# A helical minibinder against ribosome hibernation promoting factor

The binder covered a stretch of β-sheet on bacterial ribosome hibernation promoting factor, together with part of a neighbouring helix. The sheet presented a mixture of aromatic and charged side chains, and the helix offered lysines. All structures and binding outcomes here were predicted by computer, not measured.

Target sequence: MKLRIQSINFDATEKLEQHISKKASKLEKFFDEIMNVEVYLKVVKPETAANKQAEIKVSIPNVEFFASKTCDTFEEAADLSLEAIDKQIRKHKEKQAKK

Starting binder, a 79-residue minibinder: SNLSEDDREELFNILYRIRFNMIESFDELGQKVASLFGKNSKQYKESIKAMDKMLEGMDELIEILLPGYAEEAEEDYYQ

The predicted pose of the binder on its target:
Amino acid sequence: MKLRIQSINFDATEKLEQHISKKASKLEKFFDEIMNVEVYLKVVKPETAANKQAEIKVSIPNVEFFASKTCDTFEEAADLSLEAIDKQIRKHKEKQAKK
Amino acid sequence: SNLSEDDREELFNILYRIRFNMIESFDELGQKVASLFGKNSKQYKESIKAMDKMLEGMDELIEILLPGYAEEAEEDYYQ
Repeated sequence: MKLRIQSINFDATEKLEQHISKKASKLEKFFDEIMNVEVYLKVVKPETAANKQAEIKVSIPNVEFFASKTCDTFEEAADLSLEAIDKQIRKHKEKQAKK
Repeated sequence: SNLSEDDREELFNILYRIRFNMIESFDELGQKVASLFGKNSKQYKESIKAMDKMLEGMDELIEILLPGYAEEAEEDYYQ
């Protein structure tokens, strides 16, 4: 699995990057066909609350899954985005199994 | 109430793929503009504002085609 984390116009802490890496690795343990996880982190609407956005793409063979969440913290936004993608992958695999 | 669940999921995937690609491309463009003009330049500051405005337009498009659906679909996925 390739993991790319890009912070847009800010410096992500090592702790934040380790948190995302751990959660992405956990997702890969459930779905070993994951090839790439790409994460963009952005502060949106400066001076507002709950403005930490995580934009995530996860790639498996022939299919890409996307989620975007904006929360009080980047950790929460990334967690929720990865959880949304987990659900999308499970539904995709369920549809394939019924074929 | 007029779209099938499969159609809504397909539309969600198309819209959020576009959104992701905008974030990726705008990050690349912003870095290039910063390199060419400097981060304190008028060109950079106005470009960032314009790119943020385009993302707001993308979020408006998502709301038009999937009003409230993106949040509801993700929560349904969680259950």

Each variant was made from the best design so far, its parent, and compared with it.

## 1. Glu9Asp/Asn13Gln/Phe20Ala

All three sites lay on the binder's first helix. Glu9 formed salt bridges with target Lys91 and Lys95, and Asn13 hydrogen-bonded to the backbone of target Glu64. Phe20 sat among Glu38, Tyr40, Glu55, Ile56, Lys57 and Phe66 on the target's sheet.

Introduced together, these replacements severely impaired predicted binding, and no reliable complex emerged. Alanine would leave the ring's site largely empty, though the altered reach of the two polar residues may also have mattered.

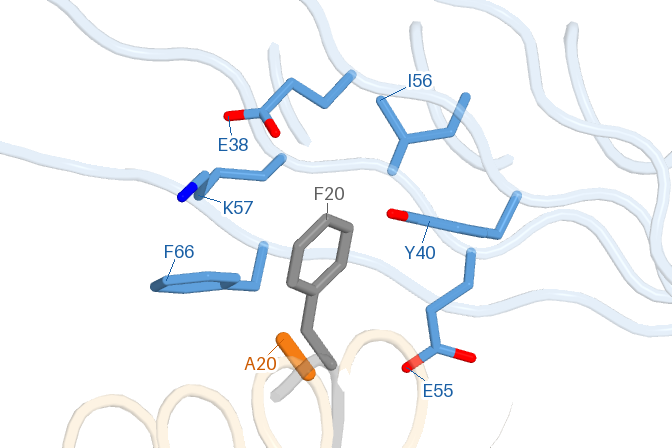
Phe20Ala among target Glu38, Tyr40, Glu55, Lys57 and Phe66, with the old side chain gray, the new one orange and target residues blue. The close-ups each come from a single predicted structure, whose polar contacts are dashed; a bond that most other predictions lack is treated as absent in the text.

## 2. Glu24Asp/Tyr77Lys/Tyr78Ala

Binder Glu24 rested against target Tyr40, close to the like charge of target Glu38. Tyr77 and Tyr78, in the binder's tail, made no lasting contact.

This variant was predicted to lose much of its affinity and had no dependable pose. Aspartate keeps the unfavorable charge while offering less chain to lay against Tyr40, which may explain part of the loss.

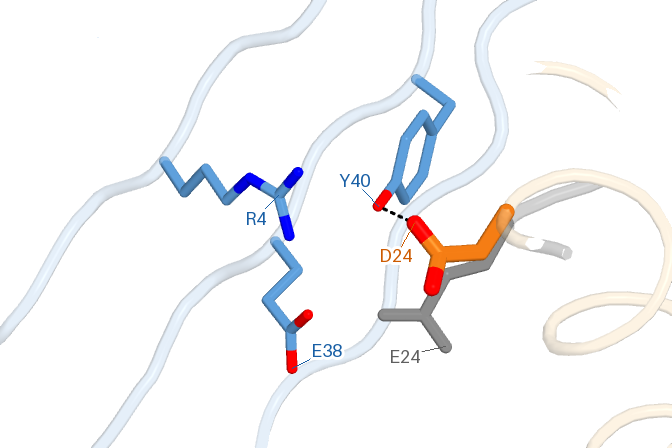
Glu24Asp beside target Arg4, Glu38 and Tyr40.

## 3. Glu9Ala/Phe20His

These replacements again involved the binder's lysine-pairing glutamate and its central phenylalanine.

Modelled binding deteriorated sharply, leaving the placement uncertain. Alanine cannot form salt bridges, and histidine is smaller and more polar than phenylalanine, so either could have been responsible.

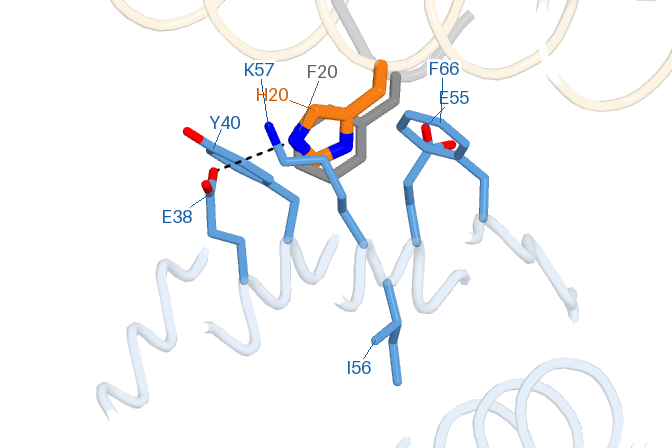
Phe20His with target Tyr40, Glu55, Lys57 and Phe66.

## 4. Asp6Gly/Phe20Ile/Asp76Phe

Besides Phe20, this variant changed binder Asp6, which paired with target Lys95, and Asp76, a tail residue without a regular partner.

The prediction was much worse, with no convincing docking. Isoleucine is hydrophobic, but its branched shape probably substitutes poorly for a flat ring. Glycine also removes a charge and tends to weaken helices.

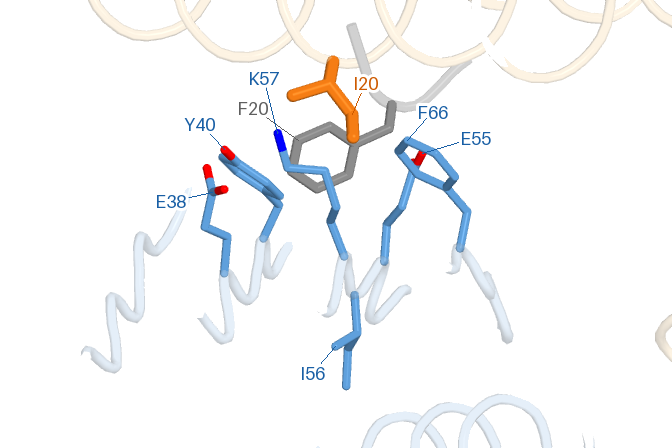
Phe20Ile among target Glu38, Tyr40, Ile56 and Phe66.

## 5. Arg19Trp/Tyr78Lys

Binder Arg19 hydrogen-bonded to target Gln53 and formed a salt bridge with target Glu55. Tyr78 had no consistent contact.

With this pair, the binder ended up far worse in predicted binding and found no settled position. Tryptophan puts a bulky neutral ring where a flexible cation met polar partners, making it the likelier cause.

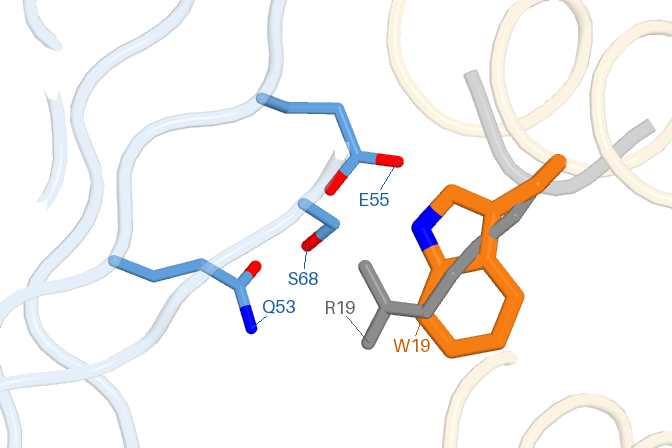
Arg19Trp near target Gln53, Glu55 and Ser68.

## 6. Glu9Gln/Phe20Met/Glu75Asp

Binder Glu9 and Phe20, facing the target's helix and sheet respectively, were replaced along with the unengaged tail residue Glu75.

The combination greatly impaired computed binding, and the model could not place the binder reliably. Glutamine retains glutamate's length without its charge, while methionine retains hydrophobicity without a ring. One or both of those missing features probably mattered.

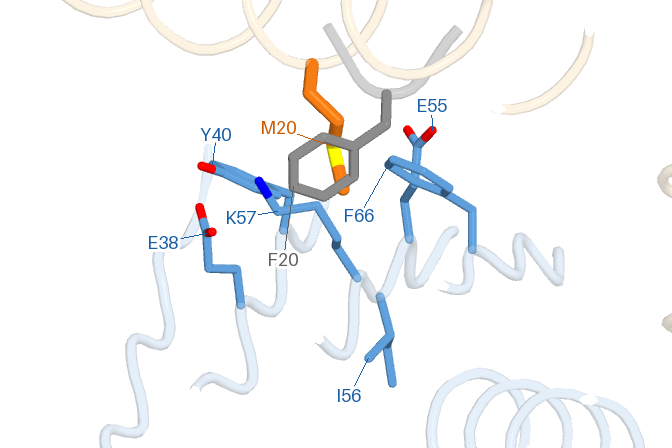
Phe20Met with target Tyr40, Glu55, Lys57 and Phe66.

## 7. Phe20His/Gln79Ala

Here the replacement of Phe20 on the sheet was accompanied only by that of the binder's last residue, which had no stable contact.

The variant was expected to lose affinity heavily and again lacked a credible pose. This came closest to isolating position 20, and suggested that a smaller, polar ring could not fill phenylalanine's role.

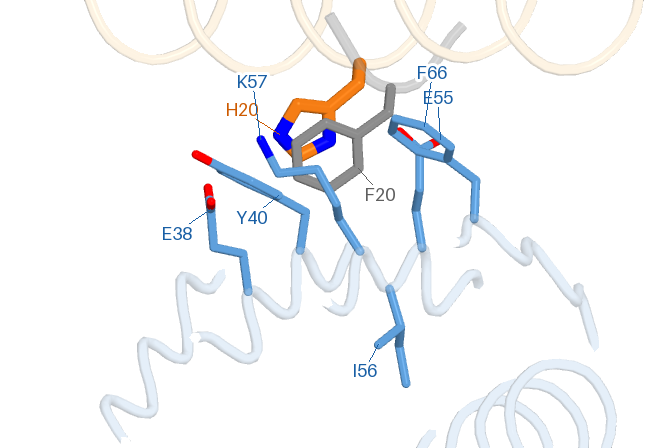
Phe20His among target Glu38, Tyr40, Glu55 and Phe66.

## 8. Ile23Met/Asp76Glu

Binder Ile23, a helical turn beyond Phe20, lay against target Tyr40 and Glu55. Asp76 had no fixed partner.

Predicted binding held roughly steady, and the parent was retained. Met23 kept Tyr40 and exchanged Glu55 for target Ile8 and Lys42, while Glu76 formed a salt bridge with target Lys87. Position 23 seemed to tolerate another hydrophobic shape, but the new contacts brought no net gain.

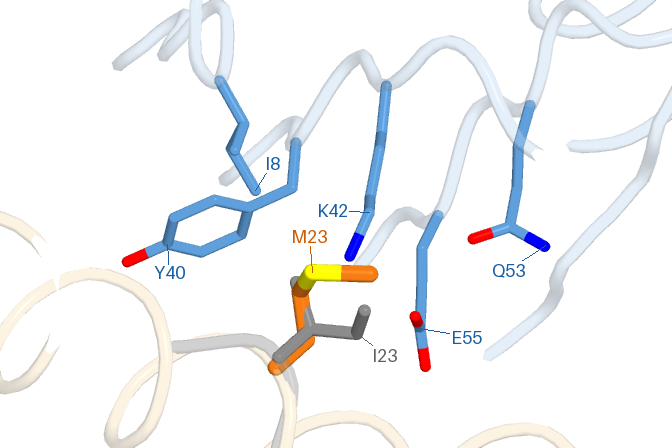
Ile23Met among target Ile8, Tyr40, Lys42 and Glu55.

## 9. Ala73Gly/Glu74Gln

Both sites were in the binder's tail. Ala73 had no persistent contact, and Glu74 only grazed target Lys69.

In a word, the prediction was better, and this variant became the parent. Gln74 settled against Leu80 on the target's helix, which Gly73 also brushed. Glycine's flexibility and the loss of a charge may have let the tail approach this hydrophobic residue, although their contributions could not be separated.

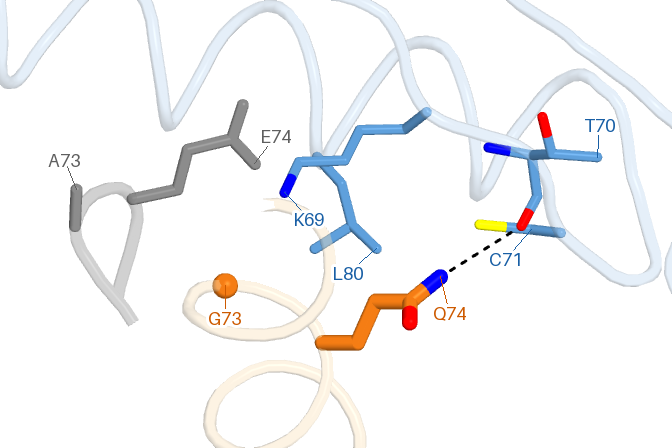
Ala73Gly and Glu74Gln near target Lys69, Thr70, Cys71 and Leu80.

## 10. Glu24Asp/Lys39Leu

In the new parent, Glu24 still lay against target Tyr40 and near Glu38. Binder Lys39 occupied a loop with no sustained target contact.

The binder came out far worse in predicted binding, without a trustworthy pose. A second loss with Asp24, in different company, strengthened the suspicion that a short acid suited this site poorly.

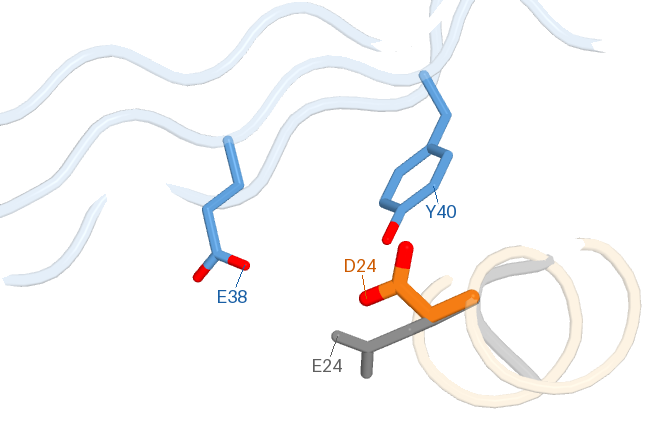
Glu24Asp beside target Glu38 and Tyr40.

## 11. Glu9His/Glu24Asp/Tyr44Val

Alongside Glu24 at Tyr40, this variant changed binder Glu9, paired with target Lys91 and Lys95, and Tyr44, which hydrogen-bonded from the binder's second helix to target Asn9.

These replacements badly impaired modelled binding, and no well-defined complex formed. Histidine lacks the negative charge and valine the hydroxyl, so the loss could not be assigned to Asp24 alone.

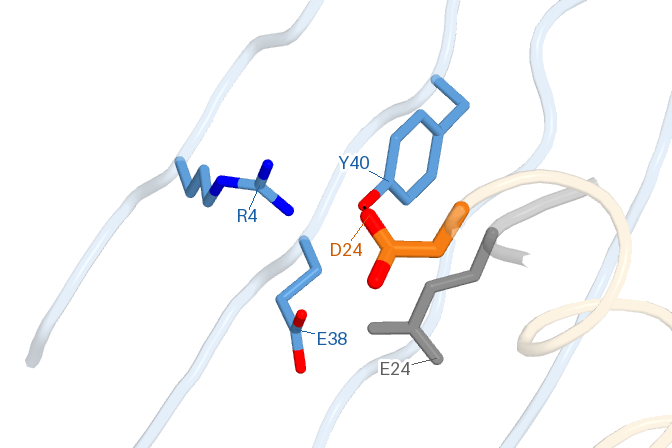
Glu24Asp with target Arg4, Glu38 and Tyr40.

## 12. Arg17Ala/Glu24Asn

Binder Arg17 leaned on target Phe66, while Glu24 leaned on target Tyr40.

The variant was predicted to lose a great deal of affinity, and its pose was unresolved. Asparagine removes the repulsion with Glu38, but both replacements shorten side chains that covered aromatic rings, which may have cost more.

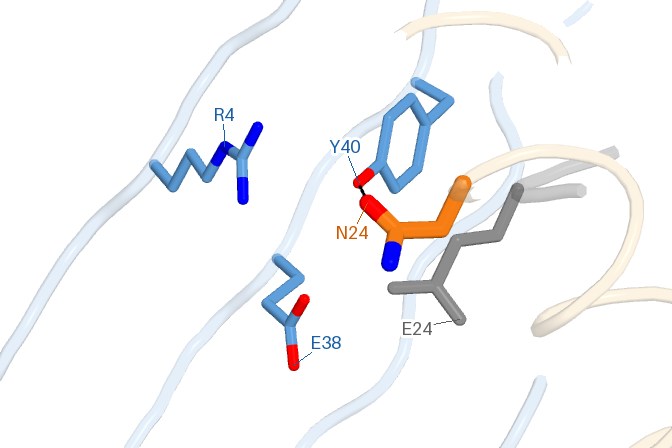
Glu24Asn near target Arg4, Glu38 and Tyr40.

## 13. Tyr16Leu/Asp27Tyr/Gln74Met

In the parent, Tyr16 contacted target Ala67 and Ser68, Asp27 contacted Ile8 and Tyr40, and Gln74 contacted Leu80.

Computed binding deteriorated, though less drastically. Tyr27 kept the old contacts and added a hydrogen bond to target Gln6. Leu16 touched target Phe66 instead of its former partners, and Met74 did not hold on to Leu80. Those losses may have outweighed anything the new tyrosine offered.

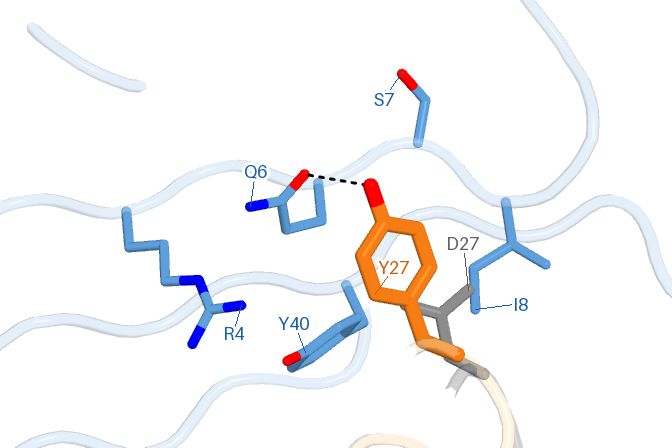
Asp27Tyr with target Gln6, Ile8 and Tyr40.

## 14. Arg17Glu/Gln31Glu

Binder Arg17 lay against target Phe66, and Gln31, farther along the same helix, just reached target Gln6.

The predicted result was much worse. Glu17 still touched Phe66 but brought a negative charge close to target Glu64, and the hydrogen bond from binder Asn13 to that residue's backbone disappeared. Glu31 remained peripheral. Repulsion at position 17 seemed the likeliest cause, and new tail contacts with target Lys69 and Cys71 did not compensate.

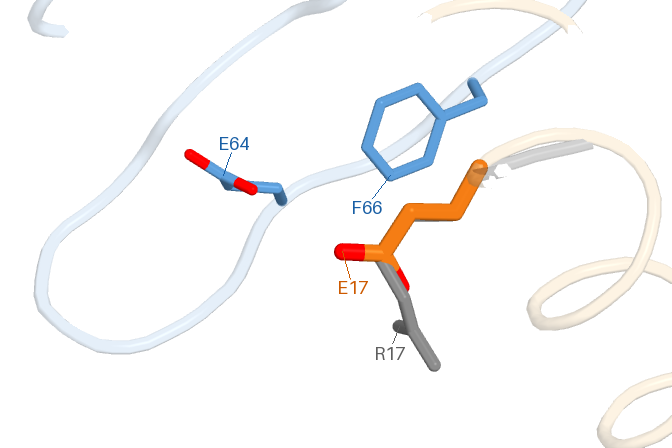
Arg17Glu beside target Glu64 and Phe66.

## 15. Glu24Lys/Gln31Lys/Glu71Pro

Binder Glu24 sat against target Tyr40 and next to the acidic Glu38. Gln31 and the tail's Glu71 made only glancing contact with target Gln6 and Lys69, respectively.

With these replacements the binder was predicted to bind better, and it became the parent. Lys24 kept Tyr40 and turned the repulsion with Glu38 into a salt bridge, despite lying near target Lys57. Lys31 stayed marginal.

Pro71 nestled against target Ser68 and Lys69 and made a backbone-to-backbone hydrogen bond with Thr70. Binder Tyr78 reached target Gln88, while Gln74 left Leu80. Both the charge reversal and a stiffer, better-seated tail plausibly helped.

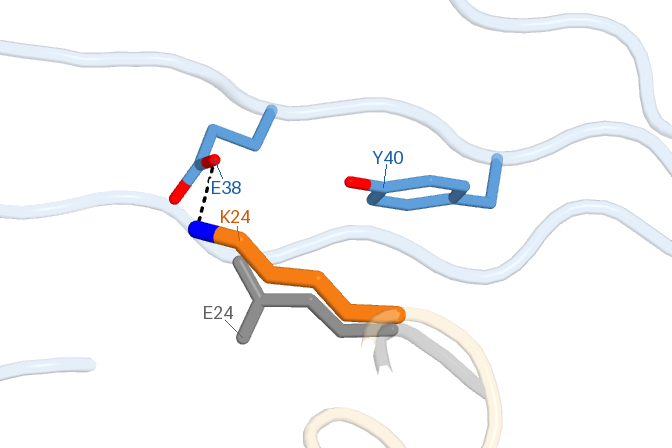
Glu24Lys beside target Glu38 and Tyr40.

## 16. Phe12Gln/Lys24Met/Glu75Ser

Binder Lys24 paired with target Glu38 and lay against Tyr40. Phe12 lightly touched target Phe66 and Gln88, and Glu75 skimmed target Lys69.

This combination impaired predicted binding and was not kept. Met24 preserved the Tyr40 contact but lost the salt bridge, while Gln12 and Ser75 made no lasting contacts. The result suggested that position 24 benefited from positive charge as well as length, although the other replacements may have contributed.

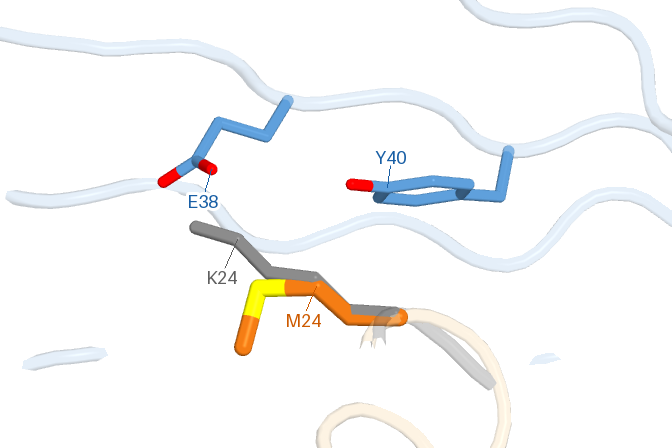
Lys24Met beside target Glu38 and Tyr40.

## The final design and the target's preferences

The best design was variant 15, which carried Glu24Lys/Gln31Lys/Glu71Pro/Ala73Gly/Glu74Gln. It was predicted to bind far better than the starting design, with a confidently modelled interface.

Final binder: SNLSEDDREELFNILYRIRFNMIKSFDELGKKVASLFGKNSKQYKESIKAMDKMLEGMDELIEILLPGYAPEGQEDYYQ

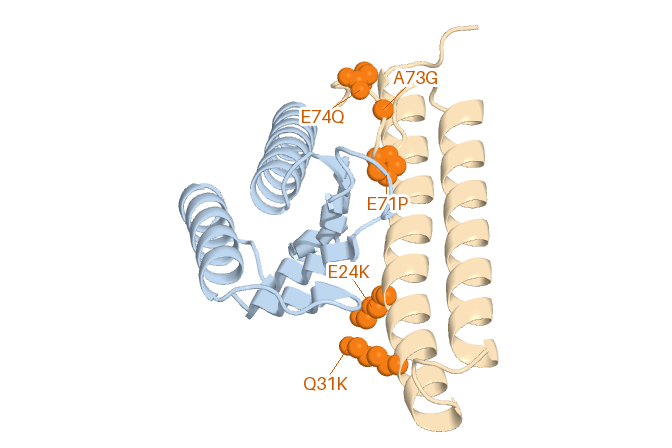
The final complex, with the target pale blue, the binder pale orange and side chains that differ from the start shown as orange spheres.

The predictions favored a binder helix with phenylalanine at position 20, seated between target Tyr40 and Phe66. Every variant with Ala, His, Ile or Met there fared far worse, though each carried other changes. Nearby, position 23 accepted isoleucine or methionine, and the best design kept Tyr16 and Asp27 against the sheet.

Around that ring, the predictions favored long, positively charged side chains: Arg17 over target Phe66 and near Glu64, Arg19 at Glu55, and Lys24 across Tyr40 to Glu38. Facing target Lys91 and Lys95, they favored retaining the binder's acids, Glu5, Asp6 and Glu9. Hydrogen bonds from binder Asn13 and Tyr44, and a salt bridge from Asp52 to target Lys42, also persisted. In the tail, Pro71 and Gly73 accompanied backbone hydrogen bonds to target Thr70 and Lys69.

The changes to avoid, on these predictions, were replacing Phe20, shortening position 24, putting an acid at 17 or a bulky neutral ring at 19, and disturbing the acids that met the target's helix.